# Side-chain swaps in a nanobody designed against bacterial arsenate reductase

Target, arsenate reductase: MKIYHNPKCSKSRQAKQVLDQNNINYDTHLYLDNPLSVKEIKELLTKLKLSITDIIRTKEDLWKENFKDKEFTDSQLIEIVAQNPKLLERPIIEHNDFAVVARSDEKIQEILNTY

Starting nanobody: EVQLVESGGRLVRTGGSLRLSCAASGLTVSDGIMSWFRQAPGKEREVVADIYGKTGLTWHADFVKGRFTISRDNAKNTVYLQMNSLKPEDTAVYYCARDRGYGDDGFDHWGQGTQVTVSS

This is the structural model for those sequences.
Amino acid sequence: MKIYHNPKCSKSRQAKQVLDQNNINYDTHLYLDNPLSVKEIKELLTKLKLSITDIIRTKEDLWKENFKDKEFTDSQLIEIVAQNPKLLERPIIEHNDFAVVARSDEKIQEILNTY
Amino acid sequence: EVQLVESGGRLVRTGGSLRLSCAASGLTVSDGIMSWFRQAPGKEREVVADIYGKTGLTWHADFVKGRFTISRDNAKNTVYLQMNSLKPEDTAVYYCARDRGYGDDGFDHWGQGTQVTVSS
């Protein structure tokens, strides 16, 4: 099991604390320090069963200032997130062929049920 | 109108104890994430502890783990930070804050802060 973690995000801290409370053995990926590649984002989207538009943080000033009001293909959006890791929604928890955007107790429980 | 009012900050000696309070109005402390932050002069604001509303699960930063404890009293709509084994490096303005929990980052409500000073 792996968590894509931002220590400055309260939801990301919450998810990590739930994994710890359940004695889950997991790896932490600090994706702001080690950004995901285009290939890694595509693989993650497959496990999430989501489109790139579902995991972009469009309320970030970075998005509003540089990308808002423009048209992009999904491939272009994946490249934008690879180049701008702050735009990745977090936390994401991945286990085997499954992943969730773990921003609620329900989503955290969904991925725990795969452990 | 949302208000978060911190109190209890004062001068204490190294090794001393102090309890901070954050009285909330206009929101319910158990409905979201409440956090304590601190900011020392010339430093960035840093998170100290969280309490997660639905479950009451807590998290503490490593630099305060074992010394500080976040808690809350839902009947008083108040969050606390118990500070034990205080060190000079704990000297800071302490803020309580509310994360709205709607999937966006950033705490949208902040108190005015309370000064904690730890002397040698």
């Amino acid at each position: 099991m792996k968590i894509y973690h931002n220590p400055k995000c309260s939801k990301s801290r919450q998810a990590k604390q739930v994994l710890d409370q359940n004695n889950i053995n997991y790896d932490t990926h600090l994706y702001l320090d080690n950004p995901l590649s285009v290939k890694e984002i595509k693989e993650l989207l497959t496990k999430l069963k989501l489109s790139i538009t579902d995991i972009i943080r469009t309320k970030e000033d970075l998005w509003k200032e540089n990308f808002k009001d423009k048209e992009f293909t999904d491939s272009q959006l994946i490249e934008i997130v690879a180049q701008n890791p702050k735009l990745l929604e977090r936390p994401i928890i991945e286990h085997n062929d499954f992943a969730v955007v773990a921003r609620s107790d329900e989503k955290i429980q969904e991925i725990l049920n795969t452990y | 109108e949302v208000q978060l009012v911190e109190s209890g900050g004062r001068l204490v000696r190294t090794g001393g104890s102090l309890r901070l309070s954050c009285a909330a109005s206009g929101l319910t402390v158990s409905d979201g994430i409440m956090s304590w932050f601190r900011q020392a002069p010339g430093k960035e604001r840093e998170v100290v502890a969280d309490i997660y509303g639905k479950t009451g699960l807590t998290w503490h930063a490593d630099f305060v783990k074992g010394r500080f404890t976040i808690s809350r009293d839902n009947a008083k709509n108040t969050v606390y930070l118990q500070m034990n084994s205080l060190k000079p490096e704990d000297t800071a303005v302490y803020y309580c804050a509310r994360d709205r929990g709607y999937g966006d980052d950033g705490f949208d409500h902040w108190g005015q802060g309370t000064q904690v000073t730890v002397s040698s």

The site combined a helical stretch of the target, from S10 to Q21, with loops carrying the basic residues R57, K59, R90 and R103. The nanobody's CDR1 and CDR2 faced the helix, while CDR3 reached the loops. All structures and binding effects described here were computed, and none was measured.

Numbering runs sequentially along each chain and follows no antibody scheme. Below, residues belong to the binder unless assigned to the target. Each candidate was built from and compared with the parent sequence, the best design at that point.

## 1. D50Y+D105G

Swapped into the parent sequence, D50Y+D105G severely impaired predicted binding. D50 in CDR2 had formed a salt bridge with target R13, and D105 in CDR3 had paired with target R57 and R90. The candidate could not be placed reliably on the target. Removing both acids from a basic site was a plausible cause, although their effects were not separated.

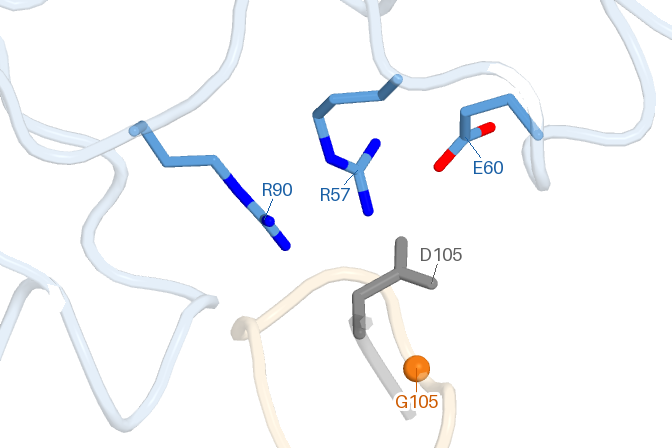
D105G laid onto the earlier pose near target R57, E60 and R90, with the old side chain gray, the new residue orange and target residues blue. These views use one predicted model apiece and draw its polar contacts as dashes; some don't hold up in repeat predictions, and the text doesn't count them.

## 2. I33M+Y52R+T58D

The I33M+Y52R+T58D candidate was dropped, with far weaker predicted binding. I33 in CDR1 had rested against target S10 and K11. In CDR2, Y52 had hydrogen-bonded to the backbone of target Q14, and the T58 backbone to target Q17. No dependable complex emerged, perhaps partly because R52 brought positive charge toward target R13.

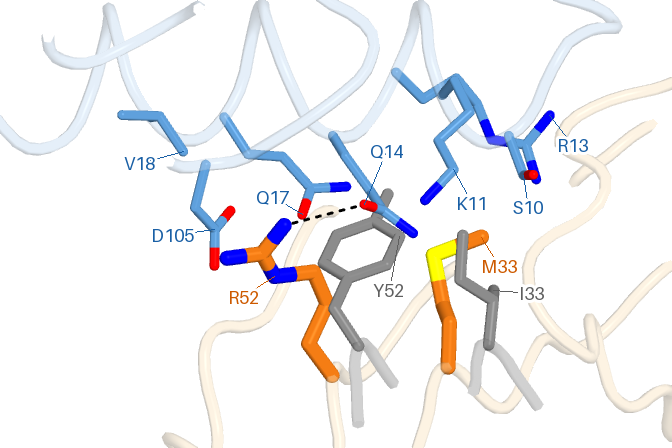
Y52R and I33M, with target residues including S10, K11, R13, Q14 and Q17.

## 3. Y102Q+D105N

Y102Q+D105N appeared to leave predicted affinity higher, and both CDR3 swaps were carried forward. Y102 had made no stable contact, whereas Q102 formed a backbone hydrogen bond with target R57. N105 gave up the aspartate's salt bridges to target R57 and R90 and only grazed target K59 and D61. Those bridges were therefore dispensable at this position, though neither swap could be credited alone.

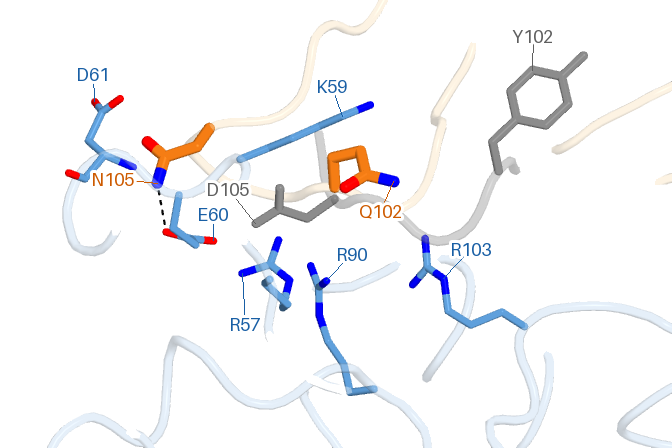
D105N and Y102Q, with the old binder laid onto the new pose, near target R57, K59, D61 and R90.

## 4. Y52M+G103W

Once Y52M+G103W was in the sequence, computed affinity was lower. M52 still lay against target Q14 and Q17 but lost the tyrosine's hydrogen bond. In CDR3, G103 had brushed target R90, and the much larger W103 made only glancing contact with target K59 and R103. Losing either the aromatic ring or the glycine's flexibility may have been responsible.

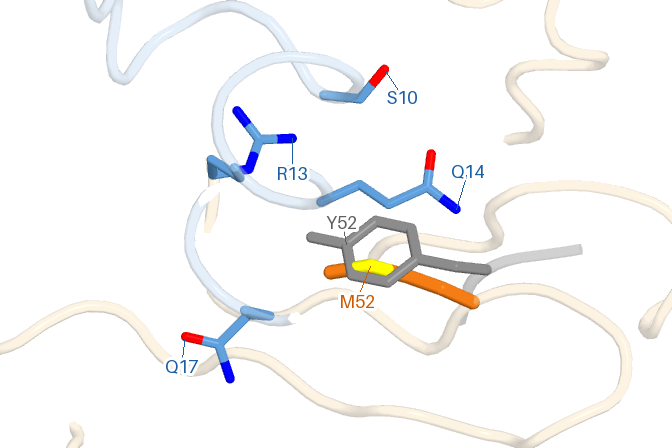
Y52M beside target S10, R13, Q14 and Q17.

## 5. Y52F+R100S

When the binder took on Y52F+R100S, its predicted engagement was roughly preserved, and the parent sequence was retained. F52 lost the hydrogen bond but lay against target R13, Q14 and Q17. In CDR3, S100 gave up the arginine's marginal contacts with target S10, K11 and R103. This suggested that the ring at position 52 mattered more than its hydroxyl.

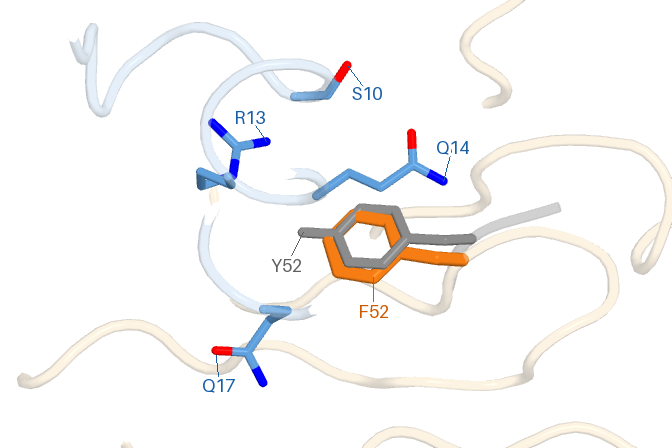
Y52F beside target S10, R13, Q14 and Q17.

## 6. W59D+G101D

Introduced into the parent sequence, W59D+G101D sharply reduced modelled binding. W59 in CDR2 had leaned on target R13, and G101 in CDR3 had made backbone hydrogen bonds to target S10 and R90. The candidate's position was uncertain. Extra negative charge apparently could not make up for losing a broad ring, a compact glycine or both, even at a basic site.

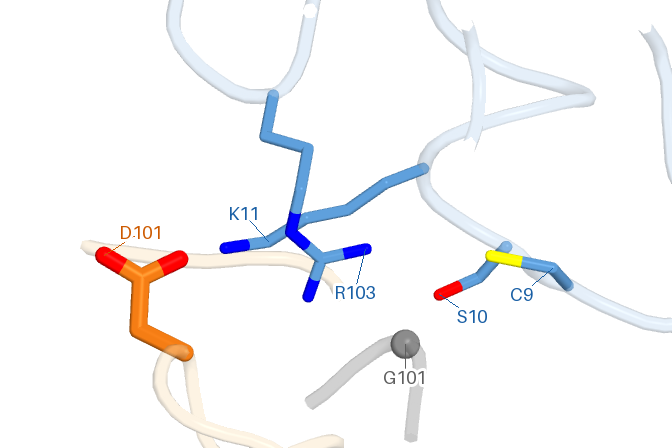
G101D laid onto the earlier pose, with target C9, S10, K11 and R103.

## 7. I33S+L57T+W59I

The I33S+L57T+W59I candidate was set aside, as it was predicted to bind less well. S33 traded packing against target S10 and K11 for a hydrogen bond to target Q14. L57 in CDR2 had covered target Q17, V18 and Q21, but T57 only skimmed the first of these. I59 kept contact with target R13 and also reached target Q14 and Q17.

Elsewhere, D99 gained a hydrogen bond to the target S10 backbone, while Y52 lost its bond to target Q14 and its contact with target Q17. The new bonds seemingly did not repay the reduced nonpolar cover.

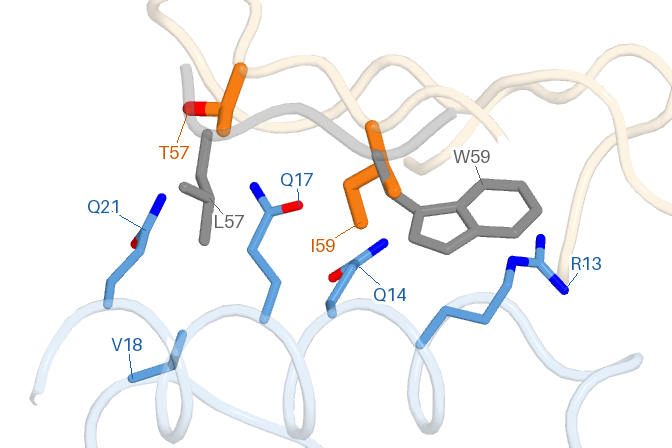
W59I and L57T, with target R13, Q14, Q17, V18 and Q21.

## 8. I33T+Y52L+R100Y

I33T+Y52L+R100Y seemed to leave computed affinity far lower. I33 and Y52 had both sat against the target helix, while R100 had been peripheral. No trustworthy arrangement was obtained. Leucine lacks the flat face shared by tyrosine and phenylalanine, which may have contributed, but the other swaps could not be excluded.

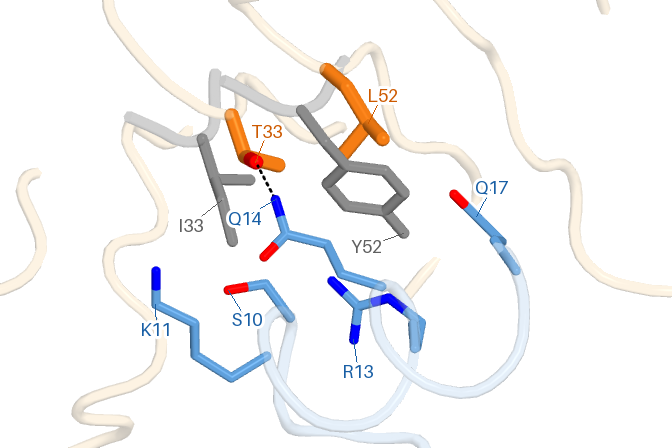
Y52L and I33T, with target S10, K11, R13, Q14 and Q17.

## 9. D50T+Y52S

With D50T+Y52S in place, expected affinity was much lower. The swaps removed the acid paired with target R13 and the ring lying over target Q14 and Q17. The new contacts could not be established, but small neutral side chains probably supplied neither the charge nor the surface that CDR2 had used.

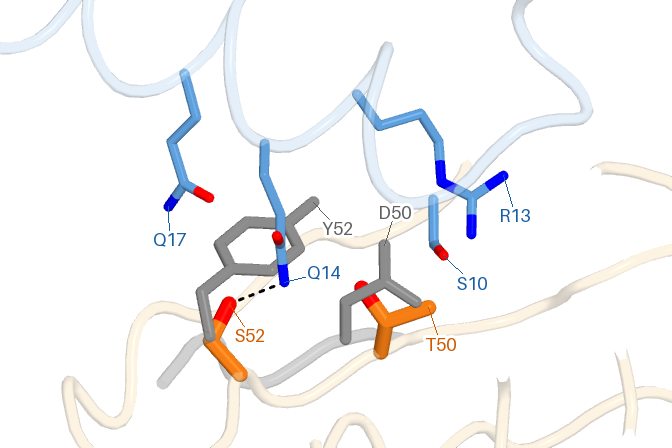
Y52S and D50T, with target S10, R13, Q14 and Q17.

## 10. I33L+S35D+R100F

When the binder acquired I33L+S35D+R100F, its modelled engagement was greatly impaired. I33 had fitted against target S10 and K11, while S35 in CDR1 had only brushed target R13, and R100 had contributed little contact. The complex was too uncertain to read. Placing D35 near the already paired target R13 might have crowded the acid D50, although this was not tested alone.

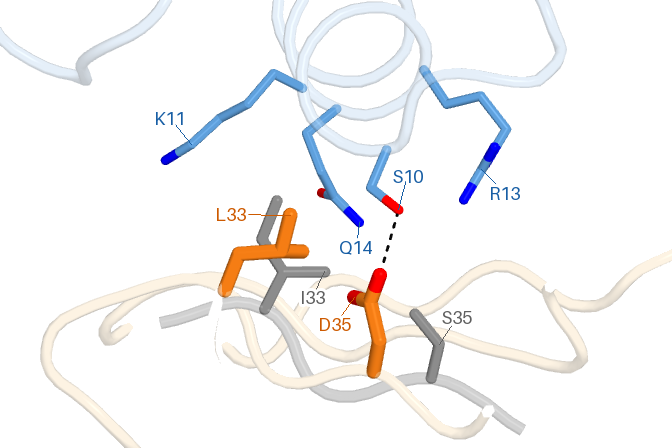
I33L and S35D, with target S10, K11, R13 and Q14.

## 11. I33T+R100S

Swapped into the parent sequence, I33T+R100S improved predicted binding, and both changes were carried forward. T33 only grazed target S10 and Q14, where isoleucine had sat against target S10 and K11. S100 lost the arginine's faint contacts, and the binder shifted on the target. These contacts did not explain the gain.

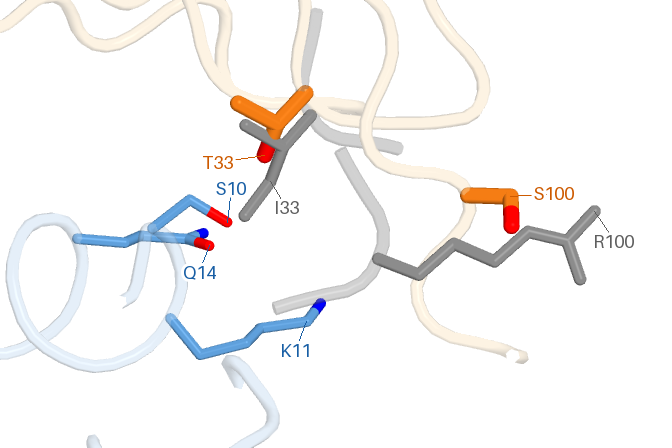
I33T and R100S, with target S10, K11 and Q14.

## 12. T33I+D99K+Q102T

The T33I+D99K+Q102T candidate was predicted to bind better and became the parent sequence. I33 regained its fit against target S10 and K11. In CDR3, K99 exchanged the aspartate's hydrogen bond to target S10 for packing against target K11, despite the like charge of target R103 nearby. Q102 had only skimmed target K59, whereas T102 nestled against target R103 and S104 and made a backbone hydrogen bond to that arginine.

Further hydrogen bonds joined the G101 backbone to target K11, the G103 backbone to target R103, and N105 to target K59, while Y52 lost its bond to target Q14. A better seated CDR3 plausibly outweighed the repulsion, but no swap was isolated.

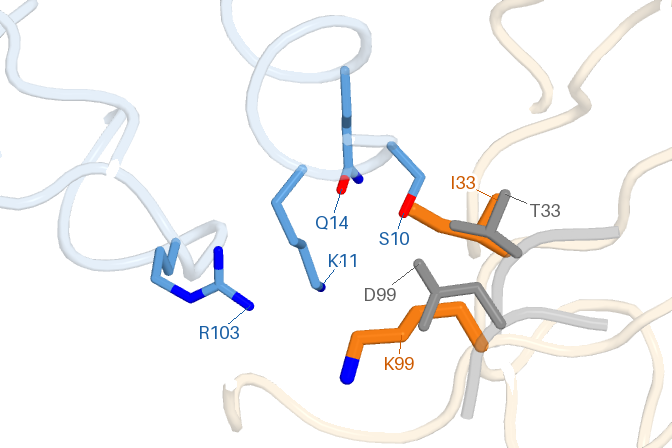
T33I and D99K, with target S10, K11, Q14 and R103.

## 13. I33T+N105D

I33T+N105D appeared to leave predicted affinity far lower. T33 lost the packing against target S10 and K11 and scarcely reached target Q14. D105 left target K59 to form salt bridges with target R57 and R90. Y52 recovered its hydrogen bond but lost contact with target R13, and K99 gained contact with target S10.

The backbone bonds from G101 to target K11 and from T102 to target R103 disappeared, so the new bridges may have pulled CDR3 out of register. The share due to I33T, which had accompanied a gain in candidate 11, was unclear.

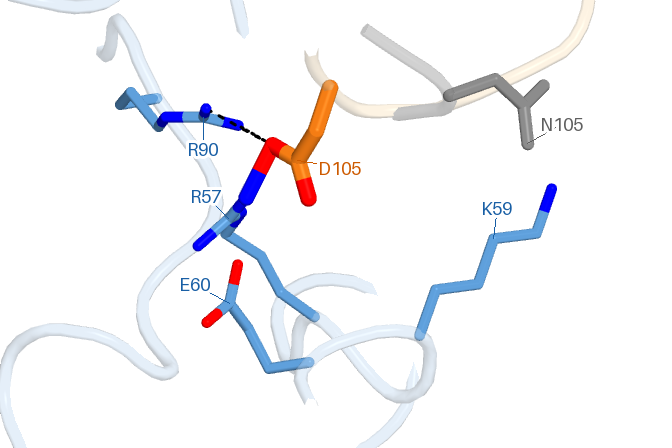
N105D beside target R57, K59, E60 and R90.

## 14. L57I+D104Q+F107L

Once L57I+D104Q+F107L was present, computed affinity fell steeply. L57 had met target V18 and Q21. In CDR3, F107 had rested on target S10, and D104 had bridged target R57 and R90 despite the nearby target E89. No reliable placement was found. Neutralizing D104 was a likely cost, though reshaping either hydrophobic side chain could also have mattered.

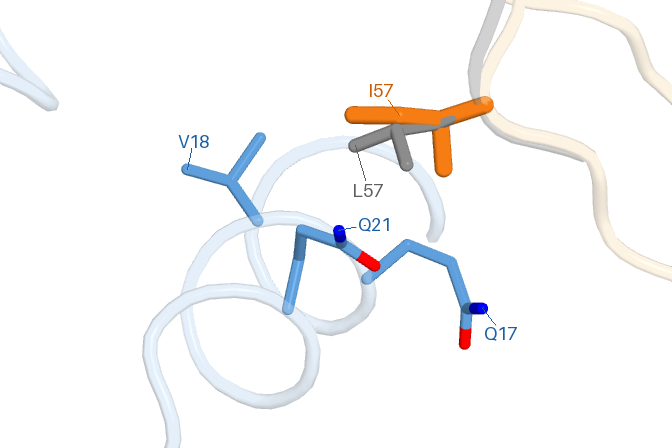
L57I laid onto the earlier pose, with target Q17, V18 and Q21.

## 15. I33S+D104Y

When the binder took on I33S+D104Y, its expected engagement was severely impaired. Serine offered less surface than isoleucine for target S10 and K11, and tyrosine could not reproduce the salt bridges to target R57 and R90. The binding geometry remained unresolved. As in candidate 14, the result fitted a need for an acid at position 104 without proving it.

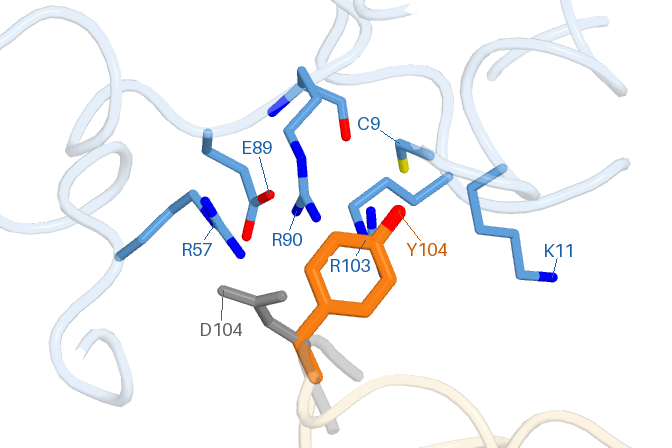
D104Y laid onto the earlier pose, with target residues including R57, E89, R90 and R103.

## 16. Y52T+T102Q

Placed in the parent sequence, Y52T+T102Q greatly weakened modelled binding. Y52 had spanned target R13, Q14 and Q17, and T102 had adjoined target R103 and S104. No credible complex resulted. Threonine was probably too short to replace the ring, and Q102, although present in earlier parents, may not have suited the rearranged loop.

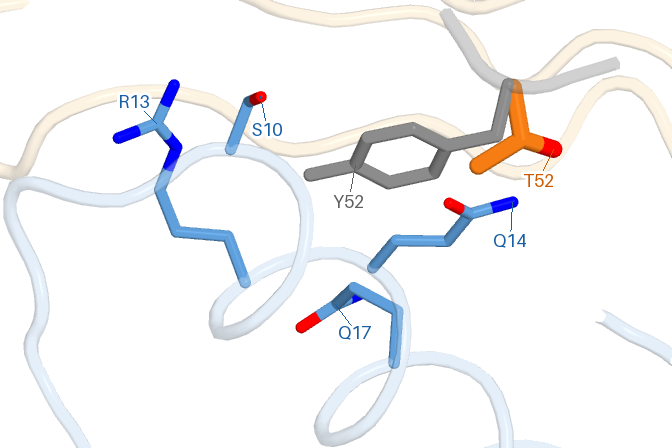
Y52T laid onto the earlier pose, with target S10, R13, Q14 and Q17.

## 17. T58Y+W59I+T102W

The T58Y+W59I+T102W candidate was dropped, with much poorer predicted binding. T58 and T102 had made backbone hydrogen bonds to target Q17 and R103, respectively, and W59 had covered target R13 and Q17. The candidate could not be positioned with confidence. Bulky rings may have displaced those backbones, while isoleucine reduced the surface available at position 59.

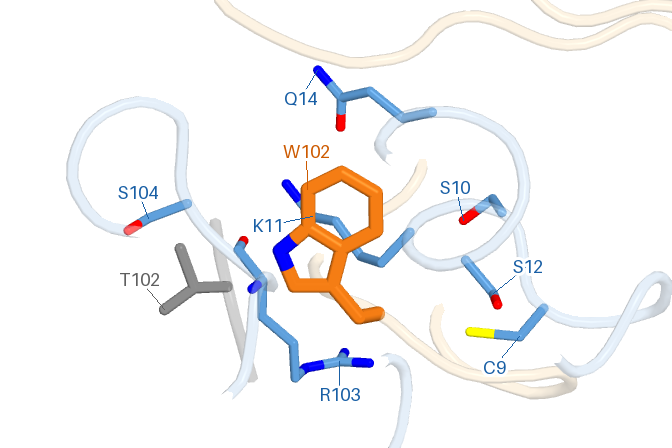
T102W laid onto the earlier pose, with target residues including S10, K11, R103 and S104.

## 18. Y52T+L57R

Y52T+L57R seemed to leave computed affinity much lower. The swaps removed the ring over target R13, Q14 and Q17 and put a charge where leucine had met target V18 and Q21. No new contacts could be assigned, but poorer packing along the helix was a reasonable explanation.

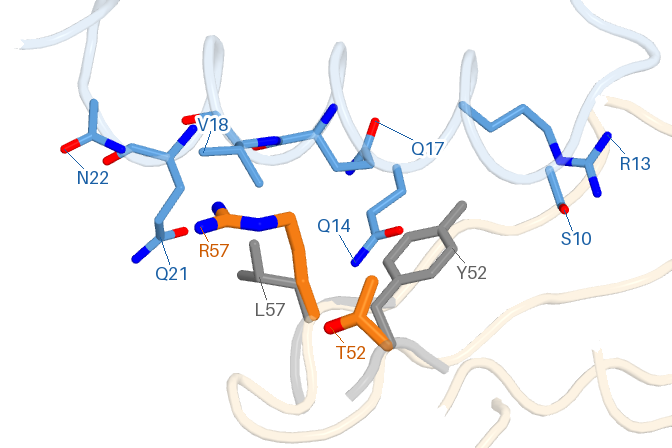
Y52T and L57R laid onto the earlier pose, with target residues including R13, Q14, Q17, V18 and Q21.

## The best design and what the target favored

Candidate 12 was the best design overall: EVQLVESGGRLVRTGGSLRLSCAASGLTVSDGIMSWFRQAPGKEREVVADIYGKTGLTWHADFVKGRFTISRDNAKNTVYLQMNSLKPEDTAVYYCARKSGTGDNGFDHWGQGTQVTVSS

It differed from the start by D99K+R100S+Y102T+D105N, all in CDR3. Its predicted binding was far better than the start's, and its interface was modelled with confidence.

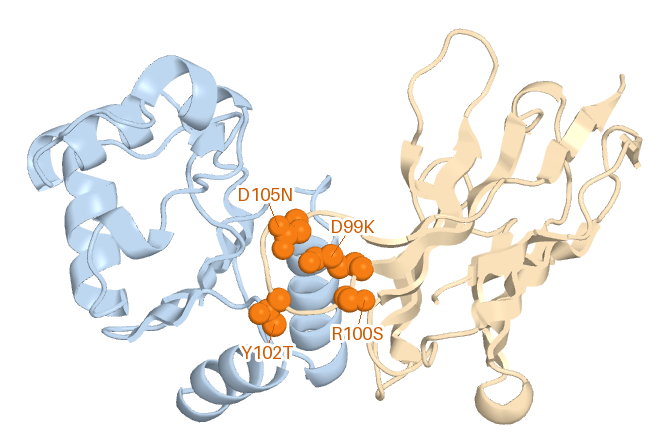
The final complex, with the target pale blue, the binder pale orange and side chains that differ from the start as orange spheres.

Along the target helix, the predictions favored an acid at position 50 for target R13, an aromatic ring at 52 with or without its hydroxyl, leucine at 57 and tryptophan at 59. The T58 backbone bond and nonpolar contacts from I33, F107 and framework V47 completed this face, although threonine at 33 was acceptable in one background.

At the target loops, they favored an acid at 104 for target R57 and R90, a neutral asparagine at 105 for target K59, and compact G101, T102 and G103, whose backbones bonded to target K11 and R103. K99 and S100 suited this arrangement.

Because swaps came in groups, these preferences remained inferences. The predictions argued against candidates that removed the acids at 50 or 104, stripped rings from CDR2, added bulky rings at 102 or 103, or placed further acids beside this basic site.